# Designing an antibody Fv against SdhE, swap by swap

The target is the FAD assembly factor SdhE from *Shewanella oneidensis*.

Target sequence: MELMNIARVRWACRRGMLELDVLFQPFVDNVYQDLSDEDKVLFIRLLECEDPELFAWFMGHEVCPDPELARMVVQVRGRAAP

Starting binder, with heavy (HC) and light (LC) chains each numbered sequentially: VH: QVQLQESGPGLVKPSETLSLTCTVSGFSAADYMIHWVRQAPGKGLEWLGVIFYQGETDYNTPFTSRLTISVDTSKNQFSLKLSSVTAADTAVYYCARQGSNTFSHWGQGTLVTVSS VL: EIVLTQSPDFQSVTPKEKVTITCRASQSVMTSLHWYQQKPDQSPKLLIKHISKLASGIPSRFSGSGSGTDFTLTINSLEAEDAATYYCQQGYDPPLTFGQGTKLEIK

Backbone model:
Amino acid sequence: MELMNIARVRWACRRGMLELDVLFQPFVDNVYQDLSDEDKVLFIRLLECEDPELFAWFMGHEVCPDPELARMVVQVRGRAAP
Amino acid sequence: QVQLQESGPGLVKPSETLSLTCTVSGFSAADYMIHWVRQAPGKGLEWLGVIFYQGETDYNTPFTSRLTISVDTSKNQFSLKLSSVTAADTAVYYCARQGSNTFSHWGQGTLVTVSS
Amino acid sequence: EIVLTQSPDFQSVTPKEKVTITCRASQSVMTSLHWYQQKPDQSPKLLIKHISKLASGIPSRFSGSGSGTDFTLTINSLEAEDAATYYCQQGYDPPLTFGQGTKLEIK
């Protein structure tokens, strides 16, 4: 089990899409390090998804079909700066 | 449709500054990260750097002192400047849009030759 | 800096054969390993993202596999239009790097 270090996670969070970056940047800066290793792995899995999918899930246009990822979507959205 | 197009002078003298523009359409320059990649004739691909939507940049180590990447969102254009060029900087220069953490869309490339 | 080493550098292949190209990373890139195809005088084209996910419009004869440091691109029944140079690329850690390329020619 290998975890990405914080600098690499922050790199993956730079999507170049403002709507996603305003959610991911505060989360990686303020929350990620305090997650369990299991939830850190879930967040890294979320970052591997496509930007249109992430946008649809975070904006509430679609529900993420993977229950574990769906839980992480809620956590990121609920912890983002309002 | 997403399009990127590189432009600039095809010939640059040694020690001068190479200056290129990447004009984009089908998306806003304010919303996406753009990478610059080059390819010397007959050689492989070399990543030069990236610019993020607020103008923050990250450059490949050999280029940190010579490379400037910038964006003008009002013109939907990205720019690359590489100072103090030598023959080793002769290459086809590409701009590429990042999508889903990959280089999903590429310009056609523009050849820059460094020669006296 | 993460070095990607491809094998072979060059391969001459007969149509309809299976082709395997490998890419080895100097350290783990986790799932951030991608493959591009570049035909002569053209820009690179994304083939496979995140080890094994086909990019839009890419034929199913292309596939990717591997993990961590060892990755493989497979073309299951080579077609004439597949003659090109193939590059692996890691997006795990800046500076982003490419393999040196594998040129495929048709016999």
């Amino acid at each position: 089990m290998e975890l990405m270090n914080i600098a690499r996670v922050r790199w993956a969070c730079r999507r170049g899409m403002l709507e996603l970056d305003v959610l991911f940047q505060p989360f990686v800066d303020n929350v990620y390090q305090d997650l369990s290793d299991e939830d850190k792995v879930l967040f890294i899995r979320l970052l591997e998804c496509e930007d249109p999918e992430l946008f649809a899930w975070f904006m509430g246009h679609e529900v993420c079909p993977d229950p574990e990822l769906a839980r992480m979507v809620v956590q990121v959205r609920g912890r983002a700066a309002p | 449709q997403v399009q990127l197009q590189e432009s600039g002078p095809g010939l640059v003298k040694p020690s001068e500054t190479l200056s290129l523009t990447c004009t984009v359409s089908g998306f806003s320059a304010a919303d996406y990260m753009i990478h610059w990649v080059r390819q010397a004739p007959g050689k492989g691909l070399e990543w030069l750097g990236v610019i993020f939507y607020q103008g923050e940049t990250d450059y490949n180590t050999p280029f940190t002192s010579r490379l400037t990447i910038s964006v003008d969102t009002s013109k939907n254009q990205f720019s690359l400047k590489l100072s103090s060029v030598t023959a080793a900087d002769t290459a086809v220069y590409y701009c590429a849009r990042q999508g889903s953490n990959t280089f999903s869309h590429w310009g056609q490339g523009t050849l820059v030759t460094v020669s006296s | 800096e993460i070095v990607l080493t491809q094998s072979p550098d060059f391969q001459s292949v007969t149509p309809k054969e299976k082709v395997t190209i490998t890419c080895r990373a100097s350290q783990s890139v986790m799932t951030s390993l991608h493959w591009y195809q570049q035909k002569p005088d053209q820009s690179p084209k994304l083939l496979i993202k995140h080890i094994s996910k086909l990019a839009s419009g890419i034929p199913s004869r292309f596939s990717g596999s591997g993990s961590g440091t060892d990755f493989t691109l497979t073309i299951n029944s080579l077609e004439a239009e597949d003659a090109a140079t193939y590059y692996c690329q890691q997006g795990y850690d800046p500076p982003l790097t490419f393999g040196q390329g594998t040129k495929l020619e048709i016999k």

All structures here are modeled, and every binding outcome is a prediction drawn from them, not a measurement.

## HC D31L/Y53N

These swaps replace HC Asp31 in CDR-H1 with leucine and HC Tyr53 in CDR-H2 with asparagine. The starting design has no reliable pose, so its contacts are unknown.

Computed binding goes down slightly. The variant also lacks a trustworthy pose, and the starting design remains the parent, the best so far.

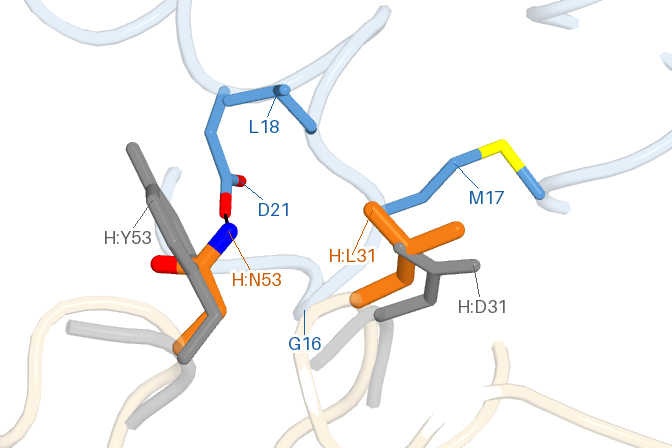
HC D31L/Y53N near target Leu18 and Asp21, with old side chains gray, new ones orange and target residues blue. The close-ups each come from a single predicted structure, whose polar contacts are dashed; the text counts only contacts that most of the models share.

## HC M33W and LC T31N/Y92E

HC Met33 in CDR-H1 grows to tryptophan, LC Thr31 in CDR-L1 becomes asparagine, and LC Tyr92 in CDR-L3 turns acidic.

The combination is predicted to impair binding. Without a dependable pose, the cause stays open.

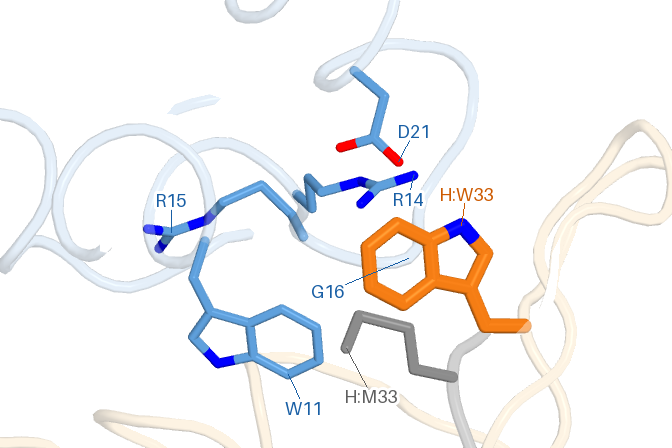
HC M33W beside target Trp11, Arg14 and Gly16.

## HC M33L/N101Y and LC G91V

Leucine replaces HC Met33, while HC Asn101 in CDR-H3 and LC Gly91 in CDR-L3 both gain bulk.

By the model, this variant is less likely to bind. Its placement is too uncertain to say why.

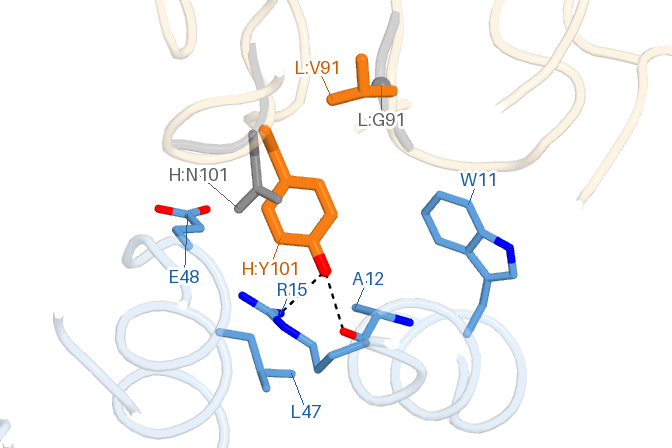
HC N101Y and LC G91V near target Trp11 and Ala12, with the old binder overlaid on the new pose.

## HC F52D/Y53H and LC Y92F

The CDR-H2 aromatics HC Phe52 and HC Tyr53 become aspartate and histidine, and LC Tyr92 loses its hydroxyl.

Computed binding falls, again with no reliable contacts to interpret.

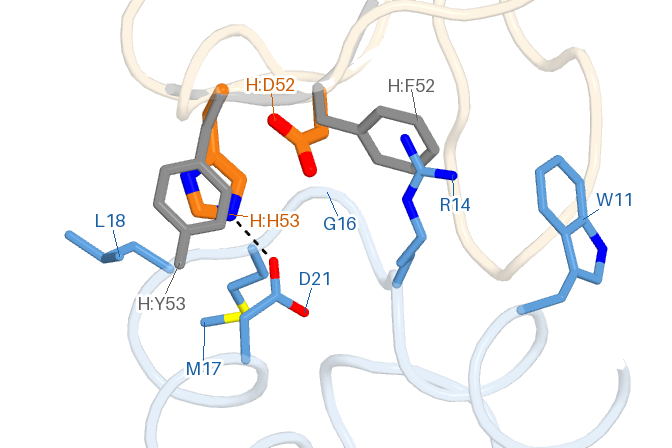
HC F52D/Y53H near target Arg14, Leu18 and Asp21.

## HC D31K/N101H

Lysine reverses the charge of HC Asp31, and HC Asn101 trades its amide for a histidine ring.

The pair is predicted to improve binding, and this variant becomes the parent. A credible pose emerges, with HC Lys31 resting against target Leu18. HC His101 lies against target Trp11 and Ala12 and hydrogen-bonds to the backbone of Trp11 and Arg14. Histidine's ability to pack and bond at once may explain the gain, though neither swap is tested alone.

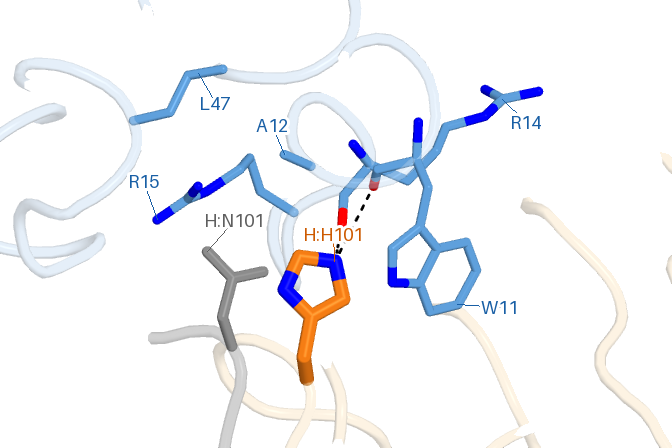
HC N101H beside target Trp11, Ala12 and Arg14.

## HC F52Y/H101N and LC T31S

HC Phe52, which leans on target Trp11 and Arg14, gains a hydroxyl. The backbone-bonding HC His101 reverts to asparagine, and LC Thr31, grazing target Glu48, becomes serine.

Predicted binding weakens, and the pose becomes uncertain. Losing the histidine is a plausible cause, although the other swaps may contribute.

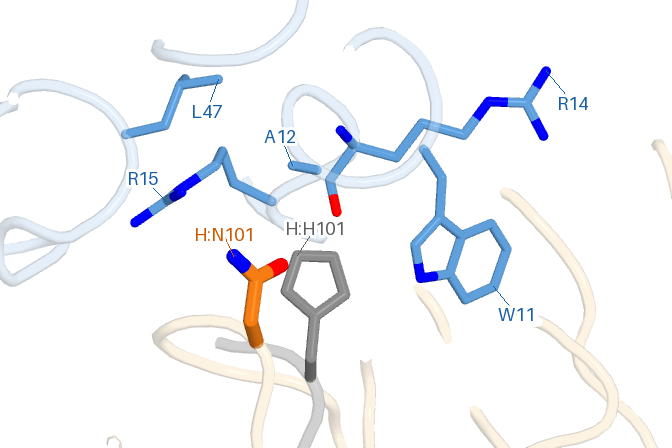
HC H101N near target Trp11, Ala12 and Arg14.

## HC M33D/H101M and LC Y92E

Acids replace HC Met33, which touches target Arg14, and LC Tyr92, which lies against target Met4 and Arg8. Methionine takes over from HC His101.

Computed binding drops sharply, and no convincing pose remains. Methionine cannot reproduce histidine's hydrogen bonds, and the acids probably sacrifice useful packing despite the nearby arginines.

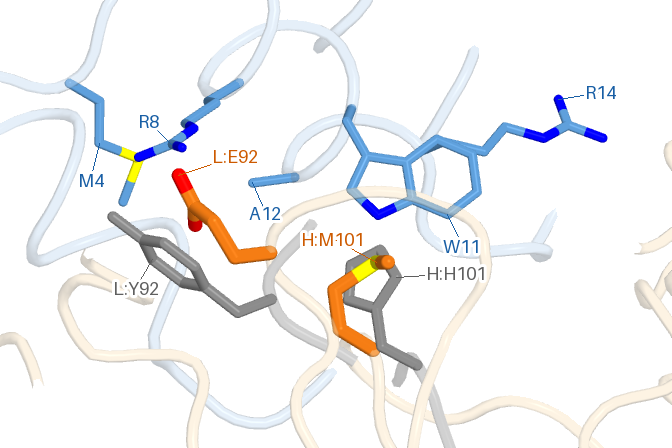
HC H101M and LC Y92E with target Met4, Arg8, Trp11 and Arg14.

## HC F52Q and LC M30H/G91Y

In the parent, HC Phe52 contacts target Trp11 and Arg14, LC Met30 touches target Met4, and the LC Gly91 backbone hydrogen-bonds to target Trp11.

Swapping all three probably impairs predicted binding, so the parent stays. HC Gln52 hydrogen-bonds to target Arg14 and Asp21, LC His30 bonds to target Glu48, and LC Tyr91 meets target Trp11. Elsewhere, HC Met33 leaves target Arg14 for Gly16, and CDR-H3 loses hydrogen bonds. These mixed changes offer no clear explanation.

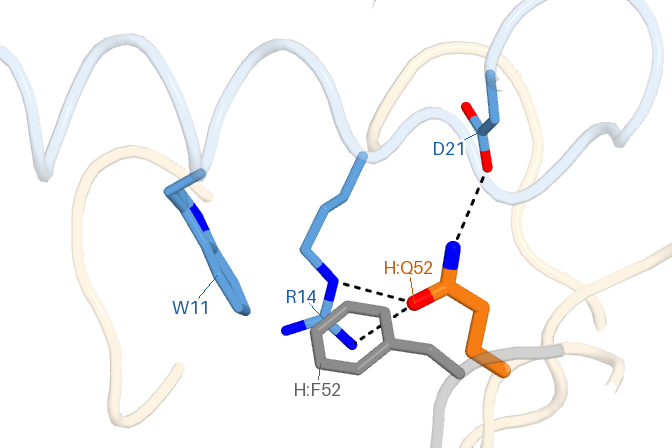
HC F52Q among target Trp11, Arg14 and Asp21.

## HC A30F/Y53W/E56D

Larger side chains replace HC Ala30, which brushes target Leu18, and HC Tyr53, which covers target Leu18 and hydrogen-bonds to Asp21. HC Glu56, salt-bridged to target Arg14, is shortened.

Computed binding is essentially unchanged, and the parent is kept. In a shifted pose, HC Phe30 only skims target Gly16, HC Trp53 spans target Gly16 to Leu18 while still bonding to Asp21, and HC Asp56 keeps the bridge. Hydrogen bonds lost from HC Gln98 and HC Ser100 may offset the added packing.

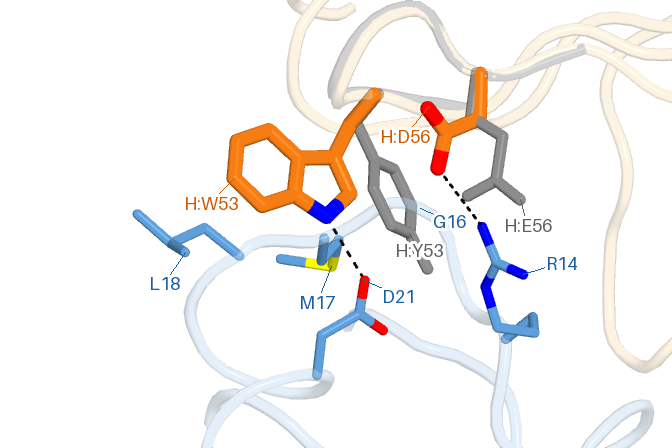
HC Y53W/E56D near target Arg14, Leu18 and Asp21, with the old binder overlaid on the new pose.

## HC Y53K/H101V and LC T31H

Lysine replaces HC Tyr53 beside target Leu18 and Asp21, valine replaces HC His101 along the target backbone, and histidine replaces LC Thr31 near target Glu48.

The model rates this variant as probably less likely to bind. HC Lys53 gains a salt bridge to target Asp21, and LC His31 hydrogen-bonds to target Glu48. However, HC Val101 merely grazes target Arg15, and the missing backbone bonds may outweigh those gains.

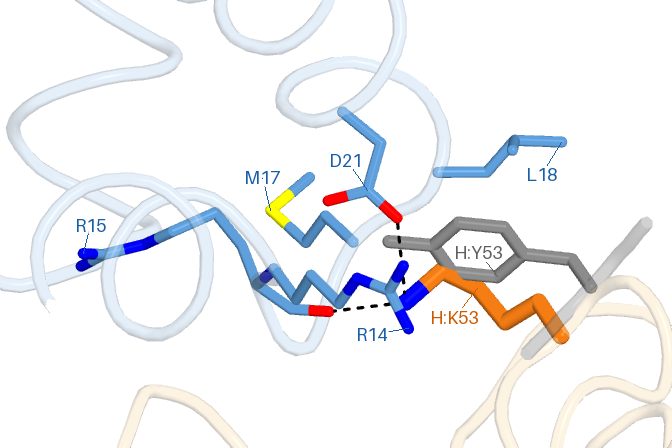
HC Y53K beside target Arg15, Leu18 and Asp21.

## HC F52D/Y53H and LC T31I

The earlier CDR-H2 pair returns on the current parent, where HC Phe52 meets target Trp11 and Arg14, and HC Tyr53 meets target Leu18 and Asp21. LC Thr31, just reaching target Glu48, becomes isoleucine.

Computed binding holds about level, leaving the parent in place. HC Asp52 forms a salt bridge with target Arg14, HC His53 preserves tyrosine's contacts, and LC Ile31 settles against target Glu48. Charge pairing may compensate for the lost aromatic packing.

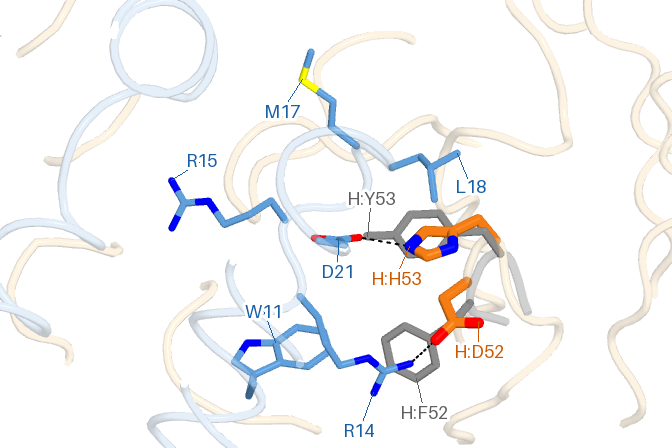
HC F52D/Y53H with target Trp11, Arg14, Leu18 and Asp21.

## HC V50F and LC T31Y/G91W

Three small residues turn aromatic. HC Val50 in CDR-H2 scarcely reaches target Trp11, LC Thr31 skims target Glu48, and LC Gly91 bonds to target Trp11 through its backbone.

Computed binding rises sharply, making this the new parent. HC Phe50 and LC Trp91 both press against target Trp11, and the backbone bond survives, while LC Tyr31 finds no steady partner. Better packing around the target's broad indole ring is a likely reason, but no single swap can take the credit.

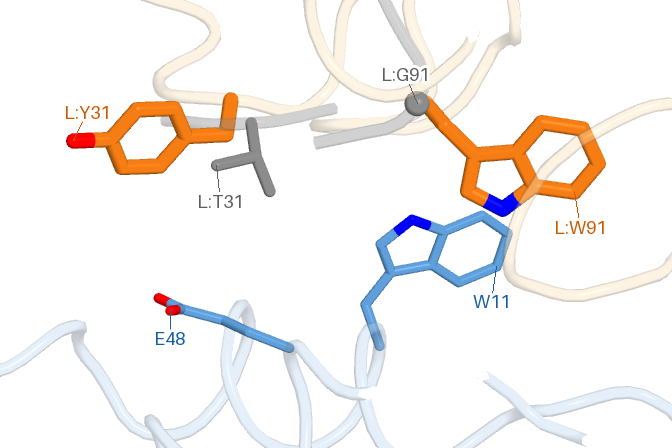
LC T31Y/G91W with target Trp11 and Glu48.

## HC M33D/Q98D/H101P

Aspartates replace HC Met33, now against target Gly16, and HC Gln98, which hydrogen-bonds to the backbone of target Arg14 and Arg15. Proline replaces HC His101, now bonded to the target Ala12 backbone.

This variant is far less likely to bind, by the model, and has no reliable pose. Proline and charged aspartate side chains cannot donate hydrogen bonds, so they probably suit this stretch of target backbone poorly.

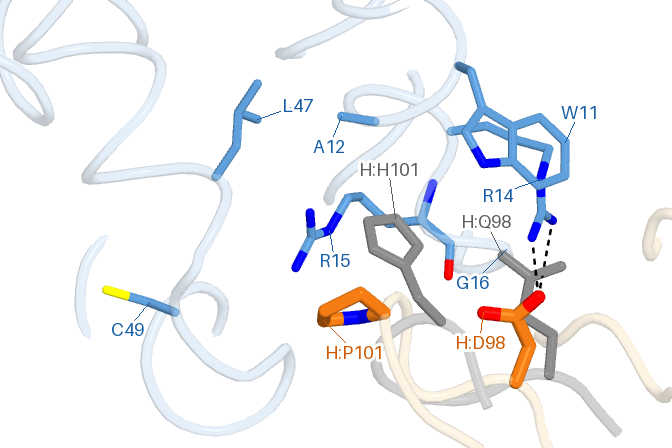
HC Q98D/H101P near target Ala12, Arg14 and Arg15.

## LC M30R

LC Met30 in CDR-L1, which rests on target Met4, becomes arginine.

The swap is predicted to improve binding slightly and is carried forward. LC Arg30 still touches target Met4, while adding a salt bridge to target Glu48 and a hydrogen bond to the target Glu2 backbone. LC His50 also gains a bond to target Glu50. Arginine's long stem seems to preserve packing while its charged tip reaches an acidic patch.

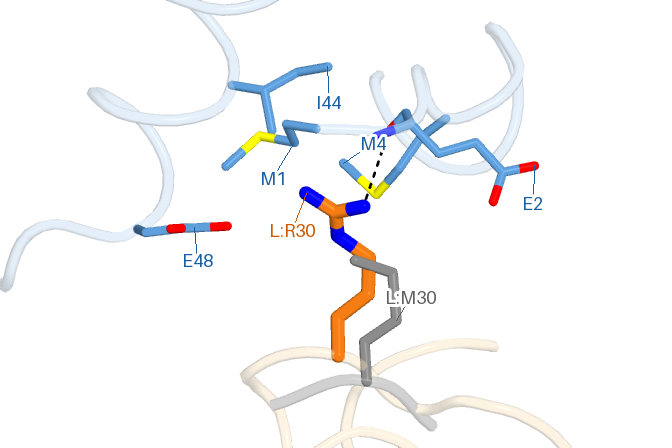
LC M30R among target Glu2, Met4 and Glu48.

## HC Q54N and LC Y31I/W91G

HC Gln54, which has no stable target contact, shortens to asparagine. LC Tyr31, now against target Glu48, becomes isoleucine, and LC Trp91, against target Trp11, returns to glycine.

Computed binding edges up, and the swaps are kept. HC Asn54 still lacks a partner, LC Ile31 maintains contact with target Glu48, and LC Gly91 retains its backbone bond as HC Met33 moves against target Trp11. The LC Trp91 ring thus appears dispensable, suggesting that HC Phe50 matters more to the earlier gain.

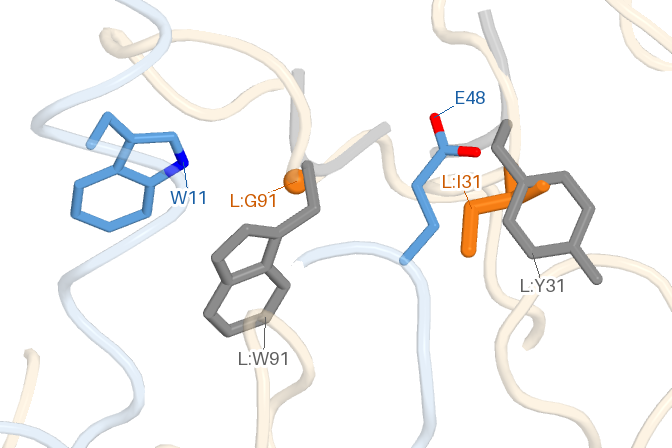
LC Y31I/W91G with target Trp11 and Glu48.

## What SdhE wants from a binder

The best design carries HC D31K/V50F/Q54N/N101H and LC M30R/T31I. Its modeled interface is confident, and its predicted binding is far better than the starting design's.

Final sequence: VH: QVQLQESGPGLVKPSETLSLTCTVSGFSAAKYMIHWVRQAPGKGLEWLGFIFYNGETDYNTPFTSRLTISVDTSKNQFSLKLSSVTAADTAVYYCARQGSHTFSHWGQGTLVTVSS VL: EIVLTQSPDFQSVTPKEKVTITCRASQSVRISLHWYQQKPDQSPKLLIKHISKLASGIPSRFSGSGSGTDFTLTINSLEAEDAATYYCQQGYDPPLTFGQGTKLEIK

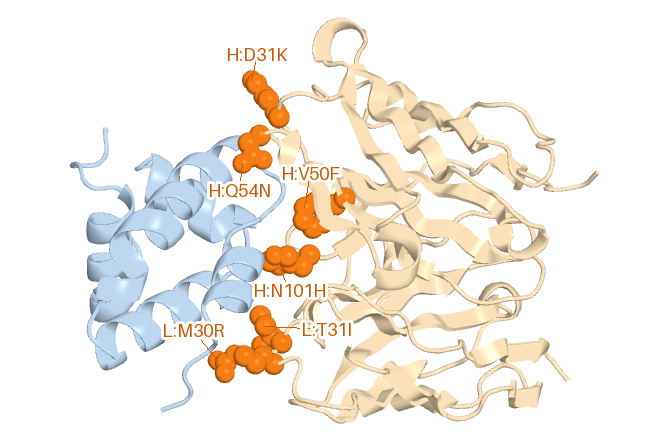
The final complex, with the target pale blue, the binder pale orange and side chains that differ from the start as orange spheres.

The predictions favor a hydrophobic pocket around target Trp11, built from HC Phe50, HC Met33, LC Pro94 and LC Leu96. LC Gly91 supplies a backbone hydrogen bond and needs no bulk. They also favor side chains that can hydrogen-bond to the target backbone from Trp11 to Arg15, as HC His101 and HC Gln98 do.

Around this core, complementary charges pair HC Glu56 with target Arg14, LC Asp93 with target Arg8, and LC Arg30 with target Glu48. HC Lys31 and HC Tyr53 cover target Leu18, and other rings appear tolerable at HC position 53.

The predictions argue against replacing HC His101 or HC Met33, and against acids at HC positions 33 and 98 or LC position 92, although all that evidence comes from combined swaps. A new salt bridge looks most useful when the existing packing and backbone hydrogen bonds stay intact.